Q: How does a small protein grip a site made largely of loops, where exposed backbone needs hydrogen-bond partners and scattered nonpolar side chains need cover? The target is pathogenesis-related protein 1 from Brassicales, and the candidate is a 79-residue minibinder.

Target sequence: MFHKVAIETLVLLLLINYLTQIDVSSAQYSQYPQSHEYPDSYLRPHNAARAAVKVKPLRWDFGIATVAQDYANHLASGPCSLEHSSGPYGENLAFGSGDMSAAQAVAMWVHEKSYYDFYSNSCHGPACGHYTQVVWRGSARLGCGKAKCNNGASIVVCNYDPAGNYIGARPY

Starting binder: MKARSEPLTYFVEVPESMSDEEIKAIGGEAFIKMMGSSVTDLDEYDVKLTVVPPEHVPRPPAEGHKHVKISFDKKEPAQ

Co-folded model of the target and the binder:
């Protein structure tokens, strides 16, 4: 009888301690700016576009995603504008004047397919080079990050390994 | 909401001895080709070359070659 009461009391104390640690940790993280999307928010629209042209899906790489997130933070805290990194990966950038989702950024890049002529491997619109990176057959790993600028704008960075858009090669 | 993505990157494997000017010319031709029917003045873009370290390329470069990342970043409009 007393064993049951002692166990229940211990379980309750452990639950309280667990909840208080979680609450403190959440408060600490909520003080930092976070413009964060789950990997599938980037992966799924990439891989839908790749499947449409019979190219193997990308896989998420958390190391590459850390690089992309750090660079997104750098651009957002500094110029709040698009400039390519000096990193070794293929790279797509997007800017939104408000809160731009991962899906919106990828959709904008994929929309360039409407200007892309596969037969001639040429572009009949403003740009196609973001789309060709999305569907680049030789690329295997994806990592992306998003950051919010002080003015409320969003920057999205996606990095690709191996890099695509090799001159003289076709995306698929 | 306004959205844009205009900066582009390209990659090339070239002889180690190739000059920056030659590499930029190759990149400029590719950039124009991928801009399609849009008339774009290359002088509107800052062109940056980055040699890709061998550990970051998917295959070892051919002997005497390097991989170069070519970035096109649109210049800030005059205020």
């Amino acid at each position: 009888m007393f064993h049951k009461v002692a166990i229940e009391t211990l379980v309750l104390l452990l639950l309280i301690n667990y909840l208080t640690q979680i609450d403190v940790s959440s408060a600490q993280y909520s003080q930092y700016p976070q413009s964060h999307e789950y990997p599938d928010s980037y992966l799924r629209p990439h891989n839908a576009a790749r499947a449409a042209v019979k190219v193997k899906p990308l896989r998420w790489d958390f190391g590459i995603a850390t690089v992309a997130q750090d660079y997104a933070n750098h651009l957002a805290s500094g110029p709040c504008s698009l400039e390519h990194s000096s990193g070794p990966y293929g790279e797509n950038l997007a800017f939104g004047s408000g809160d731009m989702s991962a899906a919106q950024a990828v959709a904008m890049w994929v929309h360039e397919k409407s200007y892309y002529d596969f037969y001639s491997n040429s572009c009949h619109g403003p740009a196609c080079g973001h789309y060709t990176q999305v569907v680049w057959r030789g690329s295997a790993r994806l990592g992306c990050g998003k950051a919010k600028c002080n003015n409320g704008a969003s920057i999205v960075v996606c990095n690709y390994d191996p890099a695509g858009n090799y001159i003289g090669a076709r995306p698929y | 909401m306004k959205a844009r993505s205009e900066p582009l990157t390209y990659f090339v494997e070239v002889p180690e001895s190739m000059s920056d000017e030659e590499i930029k010319a190759i990149g400029g031709e590719a950039f124009i080709k991928m801009m399609g029917s849009s008339v774009t003045d290359l002088d509107e873009y800052d062109v940056k070359l980055t040699v890709v370290p061998p550990e970051h390329v998917p295959r070892p470069p051919a002997e005497g070659h390097k991989h170069v990342k070519i970035s096109f970043d649109k210049k800030e409009p005059a205020q």

A: We can compare each edited binder with the current lead, initially the starting design. All structures and outcomes here are computed rather than measured, and real binding may differ.

Q: What's the verdict on p.Lys48Glu?

A: Neutral, with predicted binding unchanged. Lysine on the binder's second strand hydrogen-bonds to the backbone of target His84, while glutamate finds no lasting partner. New bonds from binder Ser5 to target Leu93 and Trp109 may compensate.

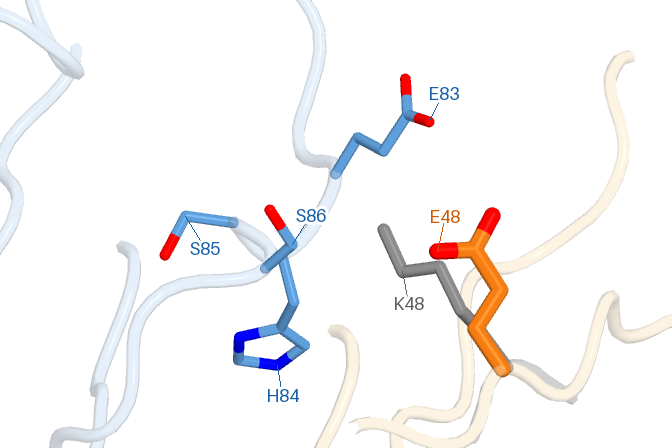
The p.Lys48Glu edit, old side chain gray and new orange, with target Glu83 through Ser86 in blue. Only one of the repeated predictions is pictured each time, with dashes for its possible hydrogen bonds; the description keeps to bonds found in a majority of the models.

Q: Would p.Gly36Pro with p.Ser37Asp bind more weakly than the current lead, or more strongly?

A: More strongly, the prediction says, and both edits are kept. The old loop residues only graze the target, whereas proline rests against target Cys123 and aspartate against Gly125. Proline may stiffen the loop, but neither edit is tested alone.

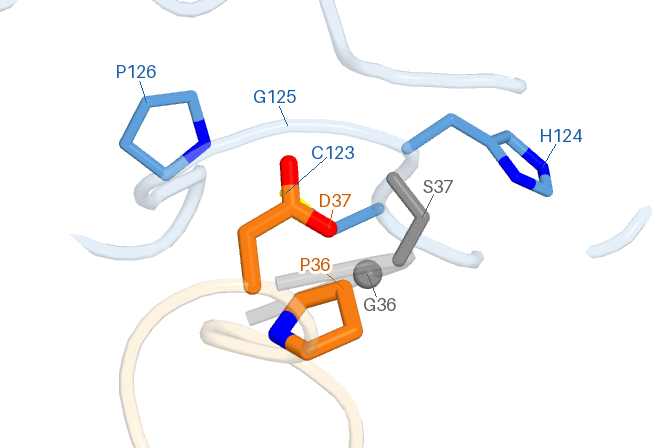
Edits p.Gly36Pro and p.Ser37Asp beside target Cys123 through Pro126.

Q: Relative to the current lead, is p.Lys2Glu with p.Arg4Ala tighter or looser?

A: Neither; modelled affinity is about equal. Alanine gives up arginine's packing against target Phe95, but both loop positions keep their backbone bonds, to target Ser97 and Phe95 respectively, which may explain the tolerance.

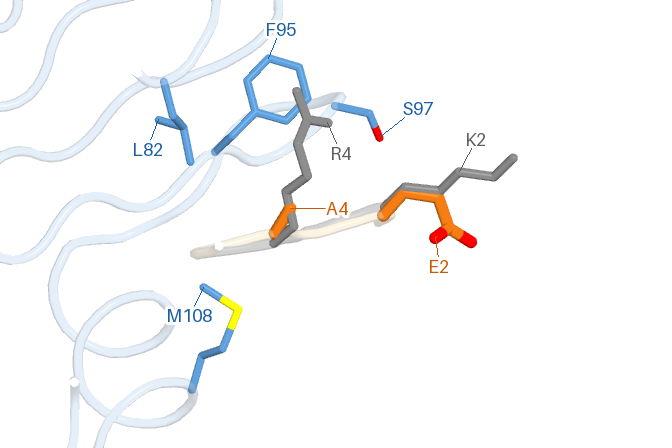
Edits p.Arg4Ala and p.Lys2Glu with target Phe95 and Ser97.

Q: Were the binder to carry p.Ser38Pro, how would it fare?

A: It is expected to be on par. This loop serine hydrogen-bonds to the backbone of target Pro126. Proline loses that contact, so the bond seems dispensable.

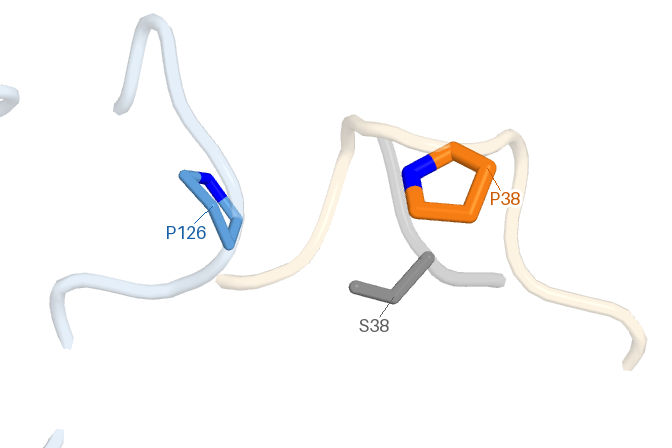
Edit p.Ser38Pro near target Pro126.

Q: What's the verdict on p.Ile70Tyr with p.Asp73Ser?

A: Unfavourable, with weaker predicted binding. On the third strand, tyrosine lies against target Ile167, which isoleucine only brushes. Serine, however, loses aspartate's packing with target Glu83 and its bond to the His84 backbone. Either that loss or tyrosine's bulk could be responsible.

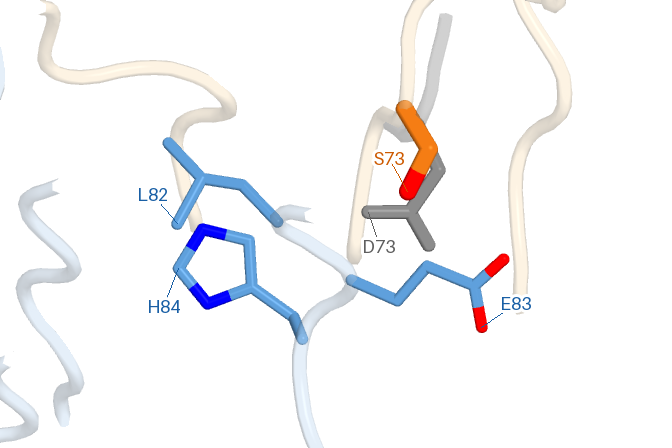
Edit p.Asp73Ser beside target Glu83 and His84.

Q: Would p.Asp37Tyr with p.Val57Gln bind more weakly or more strongly?

A: Probably neither; the predictions are roughly equal. Tyrosine extends the loop's contact from target Gly125 to His124 and Pro126, while glutamine loses valine's faint touch on target Tyr166. The broader coverage brings no evident benefit.

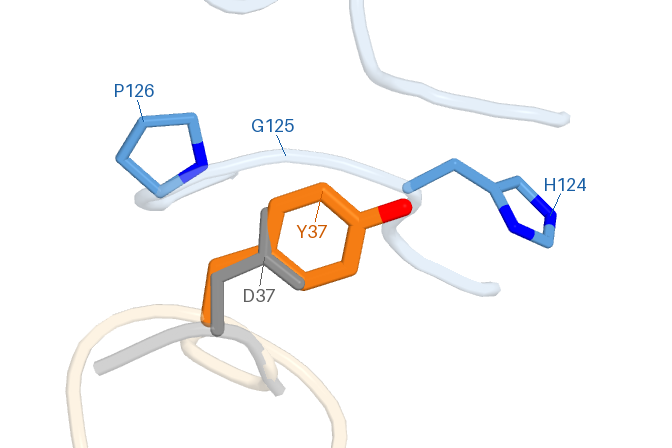
Edit p.Asp37Tyr with target His124, Gly125 and Pro126.

Q: Is the design with p.Glu6Lys and p.Lys33Ser tighter or looser?

A: Looser, as modelled. Loop position 6 skims target Leu82 and His130 with either charge. In the first helix, the shorter serine loses lysine's packing against target Ser122, and elsewhere binder Ser5 loses its backbone bond to target His130. The cost cannot be assigned to one edit.

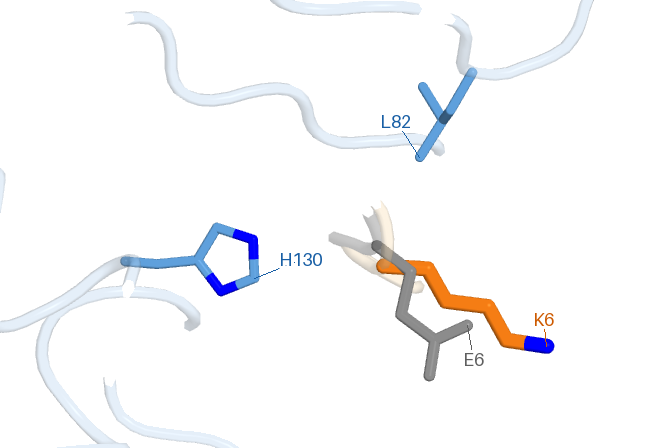
Edit p.Glu6Lys near target Leu82 and His130.

Q: How would a binder carrying p.Pro36Lys and p.His67Arg fare?

A: Far worse than the current lead, by prediction. Position 36 shifts from target Cys123 to His124. Arginine on the third strand keeps histidine's bond and packing with target Tyr166, but binder His56 and Pro58 lose contact with target Tyr89 and Tyr166, respectively. A more flexible loop or disruption around arginine could each contribute.

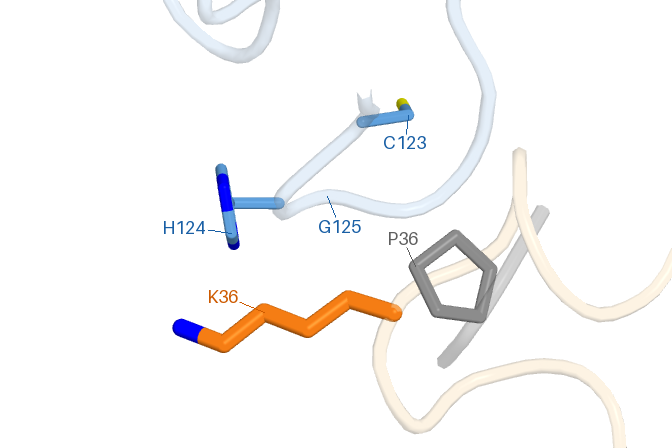
Edit p.Pro36Lys beside target Cys123 and His124.

Q: What's the verdict on p.Phe11Thr?

A: Favourable: predicted binding improves, and this becomes the current lead. On the first strand, phenylalanine lies against target Tyr89, Gly90, Ala163 and Tyr166. Threonine keeps the Tyr166 contact and the backbone bonds to target Asn165 and Ile167, and adds a bond to the Gly164 backbone. Binder Thr9 also gains a bond to target Asn165. A small, strand-favouring residue with a hydroxyl plausibly suits this exposed backbone.

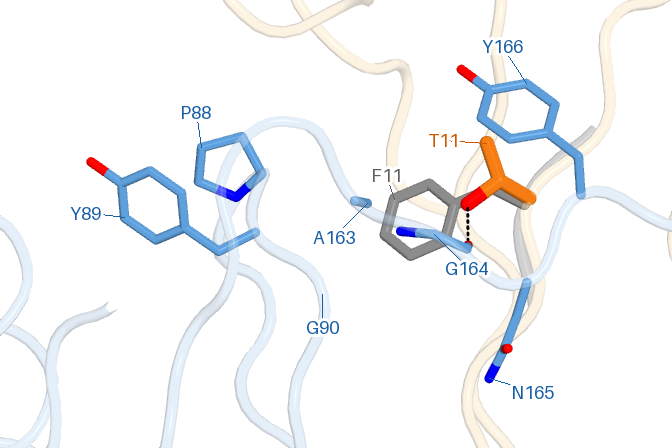
Edit p.Phe11Thr with target Tyr89, Gly164 and Tyr166.

Q: Would p.Phe72Met weaken or strengthen binding?

A: Neither, by the computed result. Both side chains on the third strand only graze target His84, so little changes at the interface.

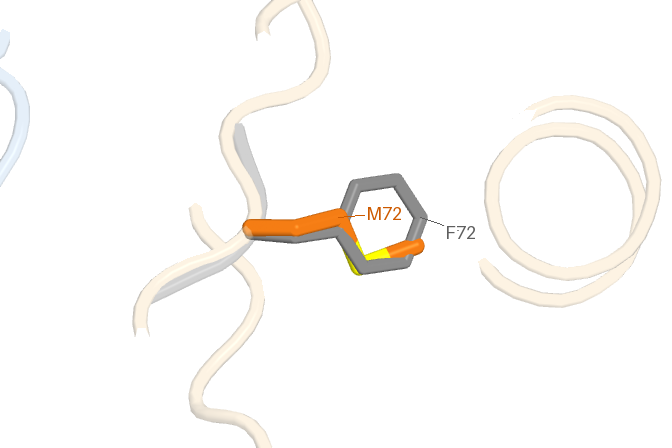
Edit p.Phe72Met, with no target residue close enough to draw.

Q: Relative to the current lead, is p.Met35Tyr tighter or looser?

A: Neither; expected affinity is similar. Methionine in this loop touches target Ala127. Tyrosine adds packing with Cys123 and Pro126 and bonds to the Cys128 and Gly129 backbones. Binder Pro7, Asp37 and Ser38 lose contacts, however, perhaps cancelling the gain.

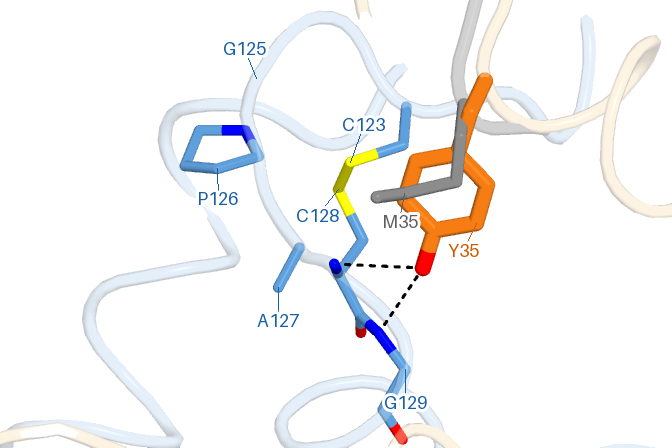
Edit p.Met35Tyr near target Cys123, Ala127 and Cys128, with the old binder overlaid on the new pose.

Q: Were the binder to carry p.Arg4Tyr and p.Phe72Met, how would it fare?

A: On par, the prediction suggests. Tyrosine keeps arginine's contacts with target Phe95 and also reaches Leu82, while methionine stays peripheral. The added packing makes no clear difference.

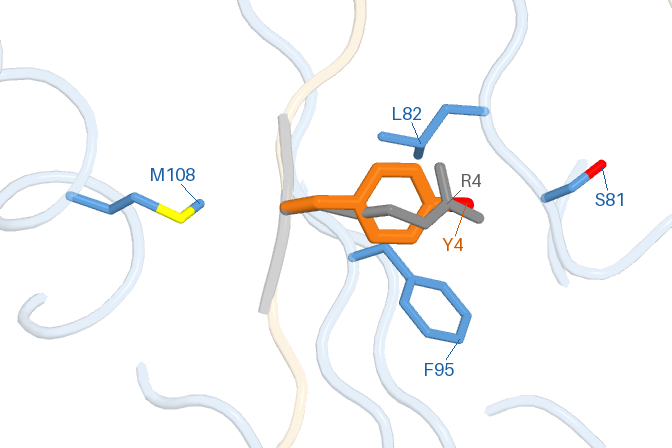
Edit p.Arg4Tyr beside target Leu82 and Phe95.

Q: What's the verdict on p.Lys69Arg?

A: Neutral for modelled binding. Lysine on the third strand already bonds to the backbones of target Gly87 and Tyr89, and arginine adds Ser85. Either positively charged donor appears adequate.

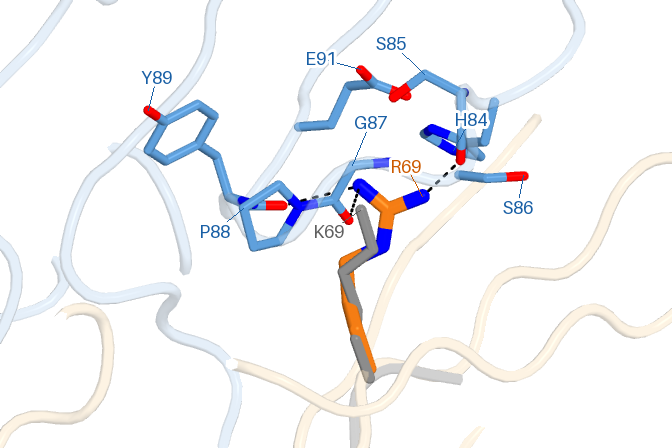
Edit p.Lys69Arg with target Ser85, Gly87 and Tyr89.

Q: Would p.Glu6Ser together with p.Lys69Arg bind more weakly or more strongly?

A: They are predicted to bind about as well as the current lead. Serine retains glutamate's contacts and adds hydrogen bonds to target Leu93 and His130, and arginine again reaches target Ser85. New bonds replace bonds to water, which may limit their value.

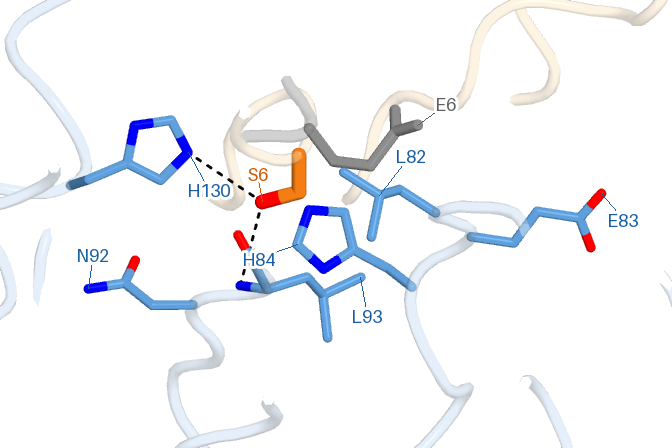
Edit p.Glu6Ser near target Leu93 and His130.

Q: Is the design with p.Arg4Phe and p.Tyr10Phe tighter or looser?

A: Tighter, as predicted, and both edits carry forward. Binder Phe4 keeps the contacts with target Phe95 and adds Leu82, while Phe10 on the first strand stays against target Ile167. Binder Lys33, Met34 and Asp37 gain contacts too. Rings without hydroxyls may suit these nonpolar partners, but the edits are not separated, and tyrosine at position 4 reaches Leu82 without benefit.

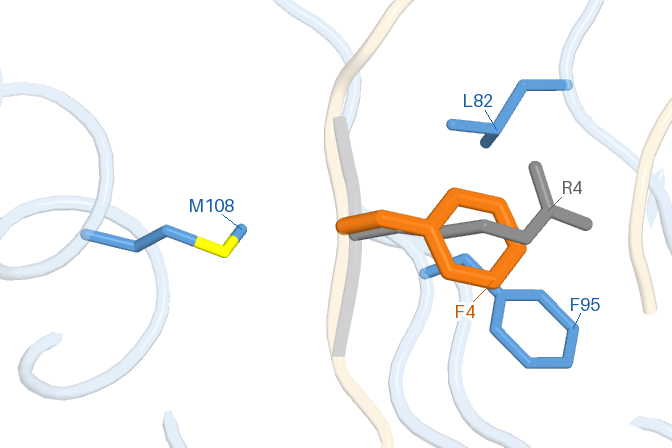
Edit p.Arg4Phe with target Leu82, Phe95 and Met108.

Q: How would the binder fare with p.Ser17Asp?

A: It is expected to match the current lead. Neither residue at this loop position makes lasting contact with the target.

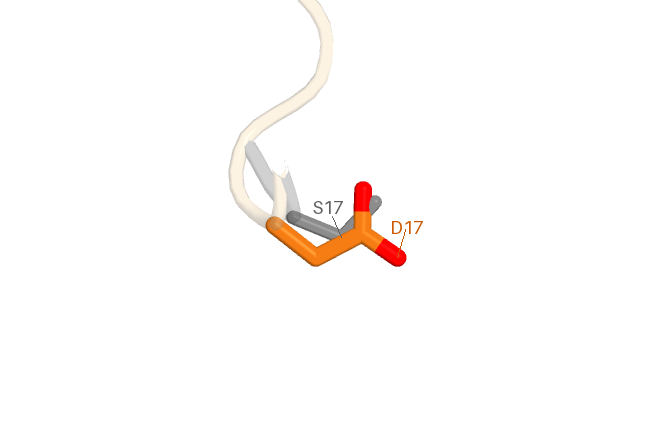
Edit p.Ser17Asp, with no target residue near enough to show.

Q: What's the verdict on p.Pro7Gly with p.Thr11Phe?

A: Neutral; computed binding hardly changes. Glycine loses the loop proline's packing against target Leu82, His84 and Leu93. Phenylalanine trades the bond to target Gly164 for ring contacts around Tyr89. The contacts don't explain why undoing a helpful edit carries no clear cost in this pairing.

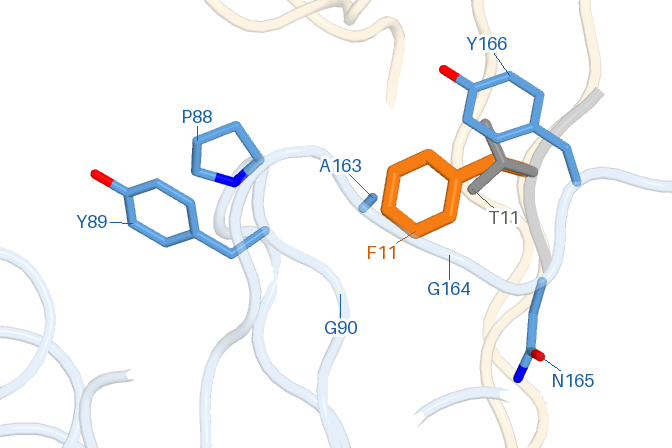
Edit p.Thr11Phe beside target Tyr89, Gly164 and Tyr166.

Q: Would p.Met34Phe with p.Lys48Arg bind more weakly or more strongly?

A: Probably neither, on the prediction. In the helix, phenylalanine keeps methionine's contacts with target Tyr116 and Cys128 and adds Asn121 and Thr132. Arginine keeps the bond to target His84 and adds one to Ser86. The original residues seem sufficient.

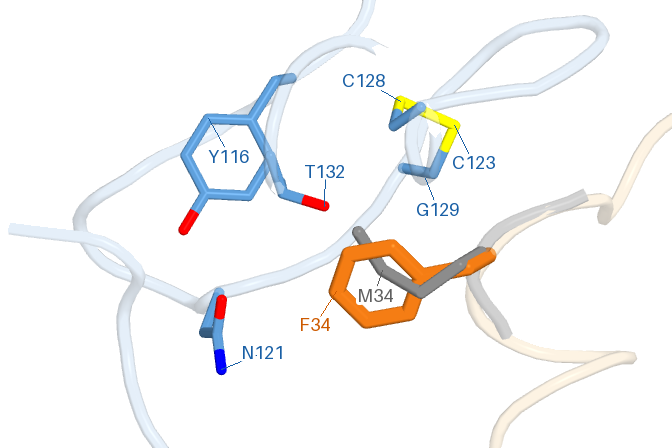
Edit p.Met34Phe with target Tyr116, Asn121, Cys128 and Thr132.

Q: Which design comes out best overall?

A: The one carrying p.Arg4Phe, p.Tyr10Phe, p.Phe11Thr, p.Gly36Pro and p.Ser37Asp. It is predicted to bind far better than the start, with a confidently modelled interface.

Final binder: MKAFSEPLTFTVEVPESMSDEEIKAIGGEAFIKMMPDSVTDLDEYDVKLTVVPPEHVPRPPAEGHKHVKISFDKKEPAQ

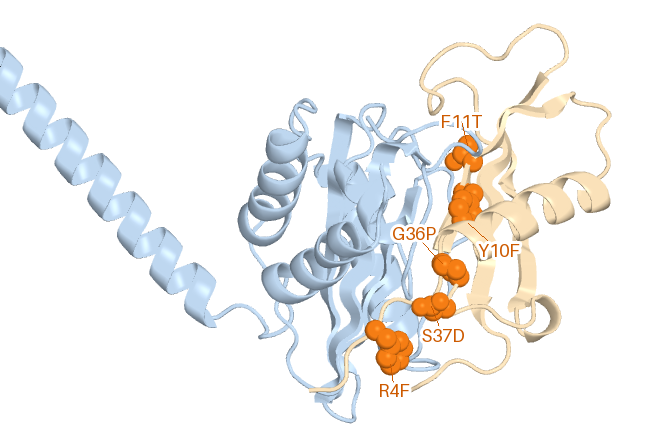
The whole final complex, target pale blue and binder pale orange, with side chains that differ from the start as orange spheres.

Q: So what does this target want from a binder?

A: The predictions favour backbone pairing flanked by nonpolar packing. Binder positions 2 and 4 pair with target Ser97 and Phe95, position 11 with Asn165 and Ile167, and position 34 with Cys128. Threonine at 11, whose hydroxyl reaches target Gly164, is the only gain traced to a single edit, though its advantage may depend on context. Phenylalanines at 4 and 10 are favoured as a pair, as are proline and aspartate at 36 and 37.

The combinations to avoid are binder Lys6 with Ser33, Tyr70 with Ser73, and especially Lys36 with Arg67. Extra contacts alone are a poor guide: aromatic rings at 34, 35 or 37 and arginine at 48 or 69 all touch more of the target without improving predicted binding.